Replacing residues in an antibody against a bacterial DNA lyase

The target is a bacterial DNA-(apurinic or apyrimidinic site) lyase, or possibly one domain of it, an enzyme that cuts DNA where a base is missing.

Target sequence: MGPEPLSVDFTADYLHDALCGSKRSVKTALMDSRIVVGVGNIYANEALFHCGIAPQRPAGALSREEWKRVTESVIRVLQQAIRKGGTTLNDFRNGLGEPGFFQADLAVYDQEEQPCRRCGRPICRVVLQGRSTFYCPVCQK

The binder is an antibody Fv with a heavy variable domain, VH, and a light one, VL. Residues are numbered sequentially along each chain, not by an antibody convention.

Starting design: VH: QVQLQQPGSELVRPGASVKLSCKASGYDLIDIGIHWVKQRPGQGLEWIGNIYAEYGRINYNEKFKRKATLTVDTSSNTAYMELSSLTSEDSAVYFCTVFKGSYWGQGTSVTVSS VL: DVVMTQTPLSLPVSLGDQASISCRSSQSLLGKSGKTWLHWYLQKPGQSPKLLIYKVSNRFSGVPDRFSGSGSGTDFTLKISRVEAEDLGVYFCSQQRTRPPTFGGGTKLEIK

The site on the target has several parts. Helices present Arg76, Gln80 and Lys84, along with Phe101, Phe102 and Ala104. Beyond Asp105 comes an acidic stretch containing Asp110, Glu112 and Glu113, followed by a loop bearing Arg117, Arg118 and Cys119. VH faces mainly the helices and the arginine loop, while VL faces mainly the acidic stretch.

Every structure and outcome here is a computer prediction, and none is measured in the laboratory. Each trial changes the baseline, meaning the best design so far, and is compared with it.

The first trial is VH F99Y, in CDR-H3, where the phenylalanine rests against the target's Gln103, Ala104 and Asp105. The predicted verdict: probably a neutral change. The tyrosine stays against Ala104 and Asp105 and trades Gln103 for Lys84. It adds only a hydroxyl to the ring, and that group finds no evident hydrogen bond partner, which may be why little changes. The baseline remains the starting design.

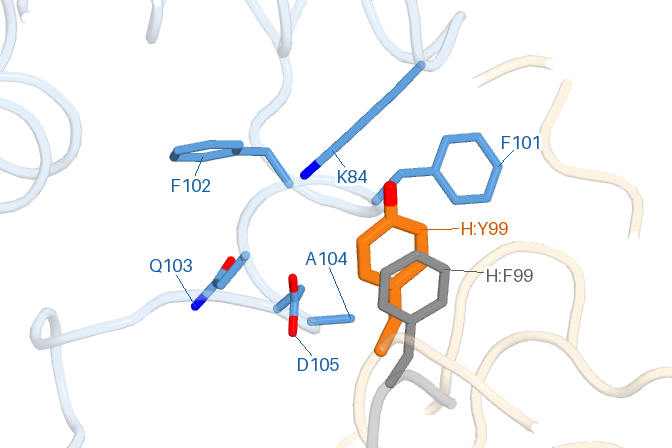
VH F99Y near the target's Lys84, Gln103, Ala104 and Asp105, with the old side chain in gray, the new one in orange and target residues in blue. In every panel, a dashed line is a polar contact in that particular model; a bond that most other predictions lack is treated as absent in the text.

Trial 2, VL W37R, replaces a framework tryptophan that lies against the target's Phe101 and Gln114. For binding to the target, the replacement is predicted to be beneficial. The arginine gives up Phe101, keeps Gln114 and forms hydrogen bonds to the backbone of Asp110 and Glu112. A long, positively charged side chain with several hydrogen bond donors plausibly suits this acidic stretch better than a largely nonpolar ring does. VL W37R enters the baseline.

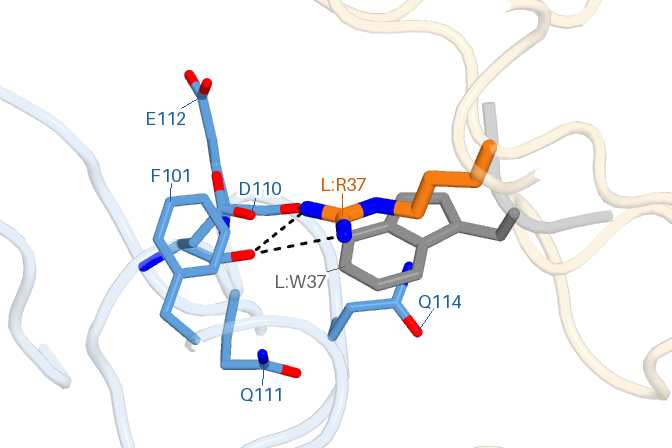
VL W37R with the target's Phe101, Asp110, Glu112 and Gln114.

Trial 3, VH F99G, removes the side chain of Phe99, which in this baseline contacts the target's Gln103 and Asp105. It would seem that this leaves predicted affinity higher. The glycine only grazes Phe101, Ala104 and Asp105, but contacts change elsewhere. VL Ser33 and Lys35 settle against the target's Glu112, the lysine forming a salt bridge. Meanwhile VL Tyr54 leaves Phe102, and VL Arg97 lets go of Glu113 and Gln114.

Since tyrosine makes little difference at this position and glycine helps, one reading is that either ring takes up room the antibody needs to seat itself well. VH F99G is carried forward.

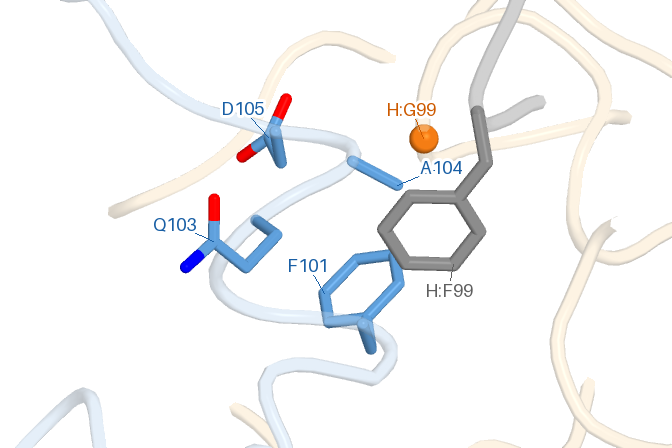
VH F99G with the target's Phe101, Gln103, Ala104 and Asp105.

Trial 4 is VL S33A, in CDR-L1. The serine sits against the target's Glu112 and hydrogen bonds to it, and also makes a backbone hydrogen bond with Glu113. The prediction: probably a much worse binder. The alanine merely brushes Glu112 and Arg125, and VL Lys35 and Arg37 both lose their salt bridges to Glu112. New contacts from VL Lys32 to Glu112 and from VL Arg97 to Glu113 do not compensate. The serine hydroxyl probably holds the glutamate where the positive side chains can reach it, so removing one oxygen disturbs a whole network. Ser33 stays.

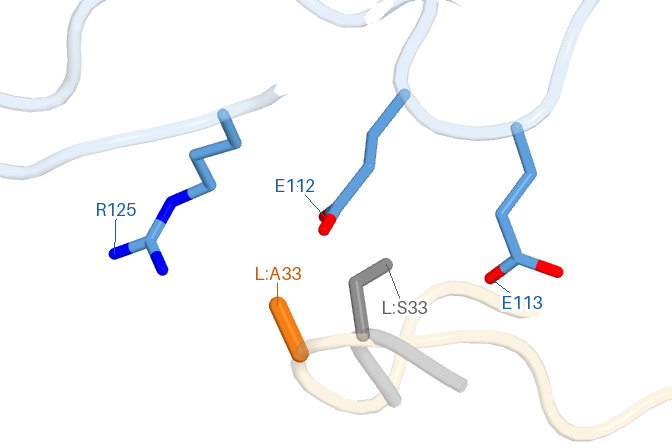
VL S33A with the target's Glu112, Glu113 and Arg125.

Trial 5, VL S61T, alters a framework serine that has no lasting contact with the target. For predicted binding, the replacement is inconsequential. The threonine makes no lasting contact either, as might be expected of a conservative change outside the interface. A salt bridge between VH Asp28 and the target's Arg83 disappears at no apparent cost, which suggests it contributes little. The baseline is unchanged.

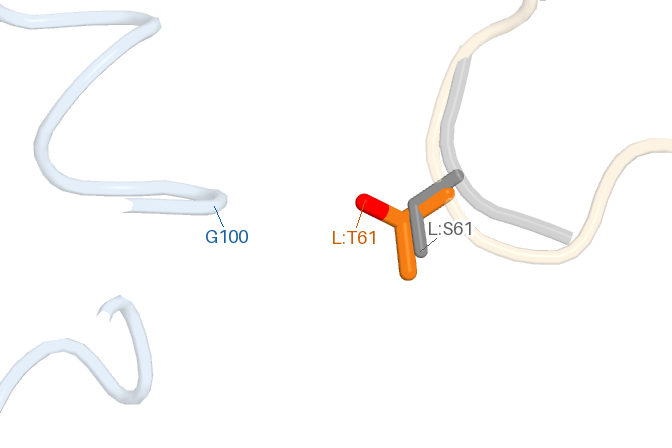
VL S61T with the target's Gly100.

Trial 6 is VL R37F. By now the arginine has a salt bridge to the target's Glu112, hydrogen bonds to the backbone of Asp110 and Glu112, and contact with Gln111 and Gln114. It would seem that phenylalanine leaves predicted affinity far lower. The ring makes only glancing contact with Asp110 and Gln114. VL Ser33 swaps its side-chain hydrogen bond to Glu112 for a backbone one, and VL Lys35 no longer packs against that glutamate. Both aromatic residues seen at this position fare worse than arginine, which points to charge and hydrogen bonding as what matters here. Arg37 is retained.

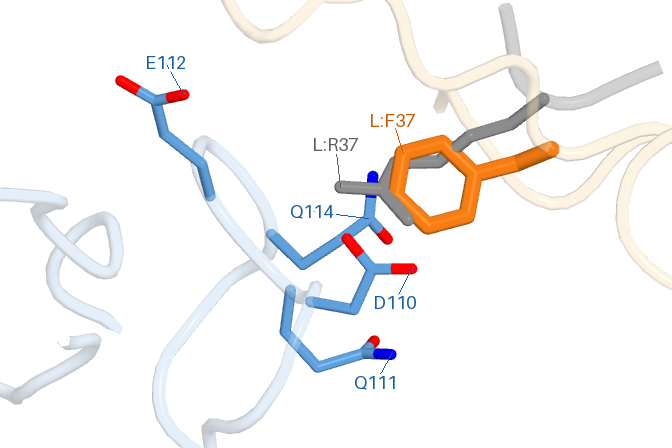
VL R37F with the target's Asp110, Gln111, Glu112 and Gln114.

Trial 7, VH Y52L, changes a CDR-H2 tyrosine that lies against the target's Arg117. The computed verdict: probably a far weaker binder. The antibody can no longer be placed on the target with confidence, so there are no new contacts to interpret. An aromatic face can stack against the flat, charged end of an arginine in a way that leucine cannot, and that may be what is lost. The baseline keeps Tyr52.

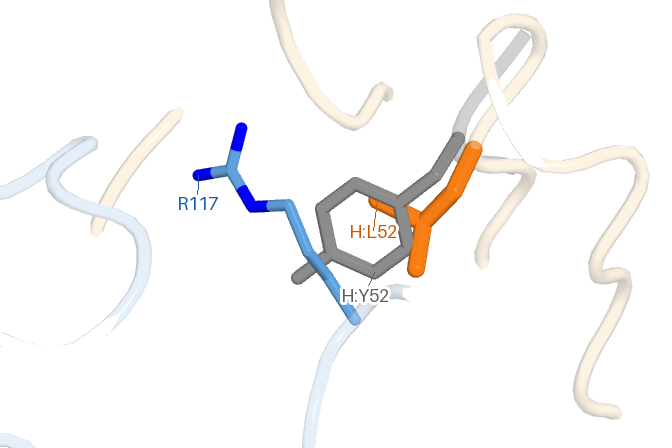
VH Y52L with the target's Arg117.

Trial 8 is VH Y103F, at the end of CDR-H3, where the tyrosine meets the target's Phe101. For binding to the target, the modelled effect is negligible. The phenylalanine meets Phe101 too, suggesting that this contact is hydrophobic and has no need of the hydroxyl. The salt bridge from VH Asp28 to Arg83 again drops out without evident harm. The baseline stands.

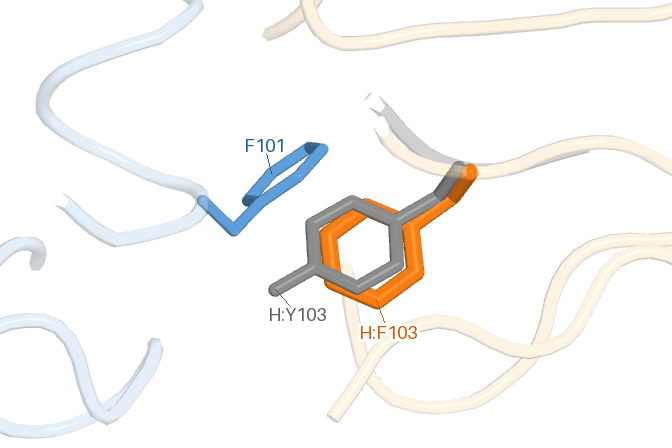
VH Y103F with the target's Phe101.

Trial 9 combines VH D31F + VL Y54R. VH Asp31, in CDR-H1, forms a salt bridge with the target's Arg76 and a hydrogen bond with Gln80. VL Tyr54, in CDR-L2, has no persistent contact in this baseline. It would seem that the pair leaves predicted affinity higher. Phe31 gives up the polar bonds and lies against Arg76, while Arg54 only just reaches Ala104. Elsewhere, VH Lys100 gains a salt bridge to the target's Asp105, a hydrogen bond to the backbone of Leu106 and contact with Gln111, and VH Asp28 loses Arg83.

The gain could come from the ring on Arg76, from the better placed lysine, or from both. Neither replacement is tested alone, so neither can take the credit. Both join the baseline.

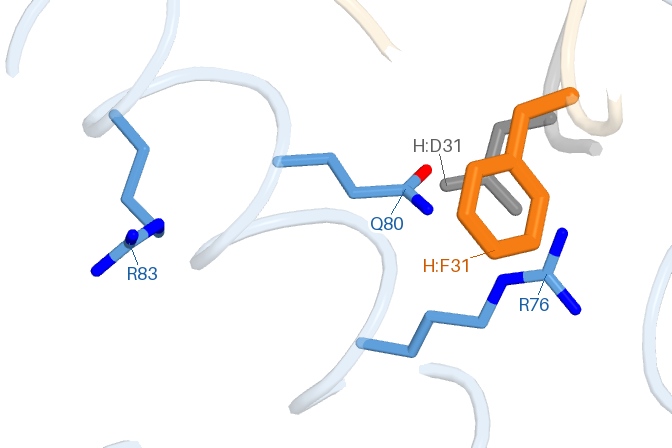
VH D31F with the target's Arg76, Gln80 and Arg83.

Trial 10, VH S102G, trims a CDR-H3 serine that makes only faint contact with the target's Ala104. The prediction: probably a neutral change. The glycine has no consistent contact with the target, but there was apparently little to lose. Compare VL Ser33: the importance of a serine seems to depend on whether its hydroxyl has a partner. The baseline keeps Ser102.

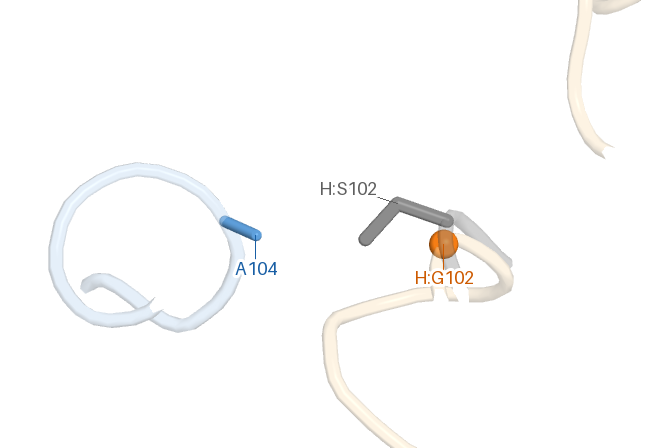
VH S102G with the target's Ala104.

Trial 11 is VL G31Q, at a CDR-L1 glycine that skims the target's Glu113. For binding to the target, it is predicted to make little difference. The glutamine lies against Glu113, and VL Ser33 gains a hydrogen bond to the same residue, while VL Arg37 loses touch with Gln111. These changes may offset one another, and added contact does not guarantee a better design. The replacement is not adopted.

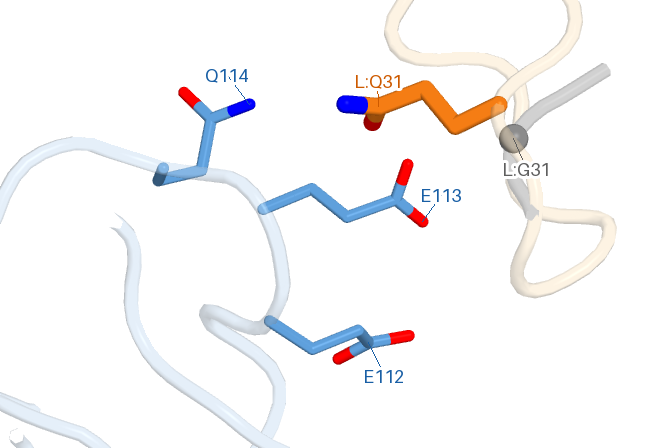
VL G31Q with the target's Glu112, Glu113 and Gln114.

Trial 12, VH R57W, replaces a CDR-H2 arginine that rests on the target's Cys119 and hydrogen bonds to its backbone. It would seem that this leaves expected affinity much lower. The tryptophan finds Phe49, His50, Arg117 and Arg118 on the target, but the antibody shifts position. VH Tyr55 moves from Arg117 and Arg118 to His50 and Arg76, VH Glu54 gains a hydrogen bond to Gln80, and VH Val2 leaves Phe101. The likely problem is that the bulky ring gives up the hold on Cys119 and displaces its neighbours. Arg57 stays.

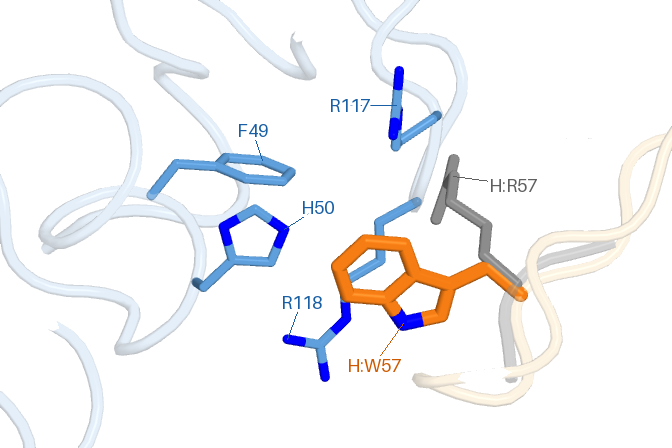
VH R57W, with the old binder overlaid on the new pose, beside the target's Phe49, His50, Arg117 and Arg118.

Trial 13, VH F31W, enlarges the ring that lies on the target's Arg76. The modelled verdict: probably neither better nor worse. The tryptophan also lies on Arg76 and picks up no other partner, so the smaller ring seems to supply all the useful surface. The baseline keeps Phe31.

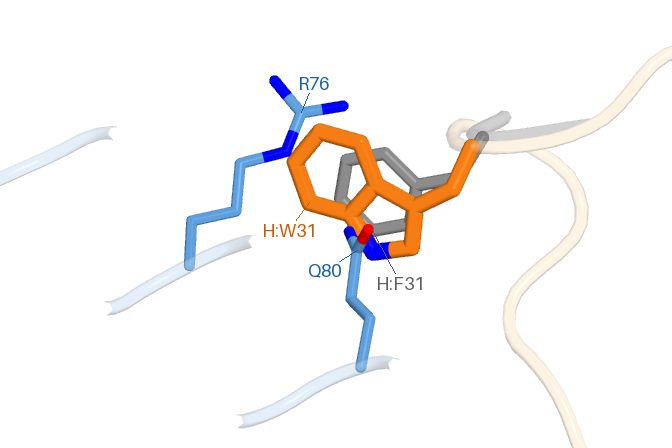
VH F31W with the target's Arg76 and Gln80.

Trial 14, VH Y103I, returns to the tyrosine that meets the target's Phe101. For predicted binding, this replacement is inconsequential. The isoleucine maintains the contact, and VH Lys100 comes to touch Ala104. Tyrosine, phenylalanine and isoleucine all fare alike, so this position appears to need hydrophobic surface but not necessarily a ring. Tyr103 remains.

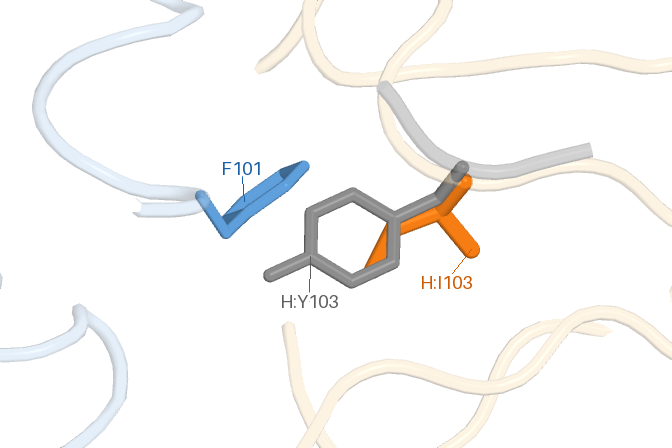
VH Y103I with the target's Phe101.

Trial 15, VH Y55N, changes a CDR-H2 tyrosine that lies along the target's Arg117 and Arg118. It would seem that this leaves predicted affinity lower. The asparagine hydrogen bonds to the backbone of Arg118, VH Glu54 gains a salt bridge to that arginine, and VH Phe31 makes a backbone hydrogen bond with Arg117. However, the tyrosine's packing is gone, and VH Arg57 loses its hold on Cys119. The new polar bonds probably cannot make up for those losses, and the baseline keeps Tyr55.

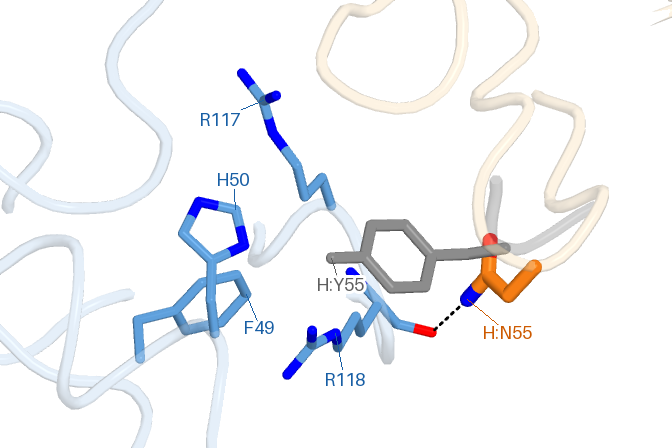
VH Y55N with the target's Phe49, His50, Arg117 and Arg118.

The best design overall is the baseline established in trial 9, carrying VH D31F + F99G and VL W37R + Y54R. It is predicted to bind far better than the starting design, and its interface is modelled with confidence.

Final design: VH: QVQLQQPGSELVRPGASVKLSCKASGYDLIFIGIHWVKQRPGQGLEWIGNIYAEYGRINYNEKFKRKATLTVDTSSNTAYMELSSLTSEDSAVYFCTVGKGSYWGQGTSVTVSS VL: DVVMTQTPLSLPVSLGDQASISCRSSQSLLGKSGKTRLHWYLQKPGQSPKLLIRKVSNRFSGVPDRFSGSGSGTDFTLKISRVEAEDLGVYFCSQQRTRPPTFGGGTKLEIK

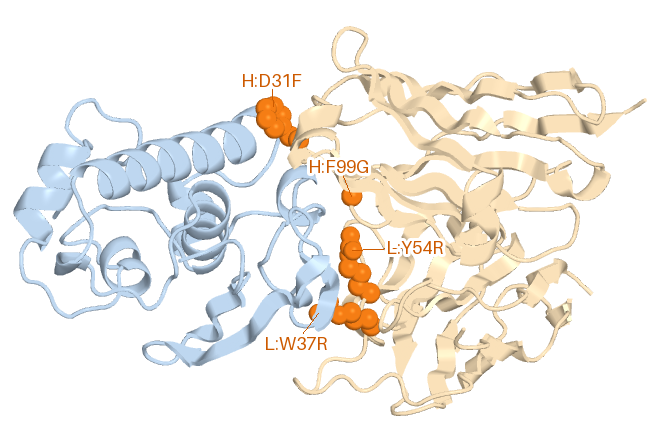
The whole final complex, with the target in pale blue, the binder in pale orange and the side chains that differ from the start as orange spheres.

Against the target's acidic stretch, the predictions favor positive charges and hydrogen bond donors. VL Arg37, Ser33 and Lys35 converge on Glu112, with VL Lys35 and Lys55 pairing with Asp110. Against the target's arginine loop, they favor the aromatic rings of VH Tyr52 and Tyr55, with VH Arg57 holding the backbone of Cys119.

Between these regions, the predictions favor glycine over a ring at VH 99, and the best design has VH Lys100 paired with the target's Asp105. Hydrophobic side chains surround the target's Phe101, with some latitude at VH 103. Phenylalanine and tryptophan serve equally at VH 31 against the target's Arg76, though the ring's advantage over aspartate cannot be separated from VL Y54R. The changes tried at VH 102, VL 31 and VL 61 matter little.

The predictions argue against an aromatic residue at VL 37, removing the hydroxyl at VL 33, giving up the rings at VH 52 or 55, and placing a bulky ring at VH 57.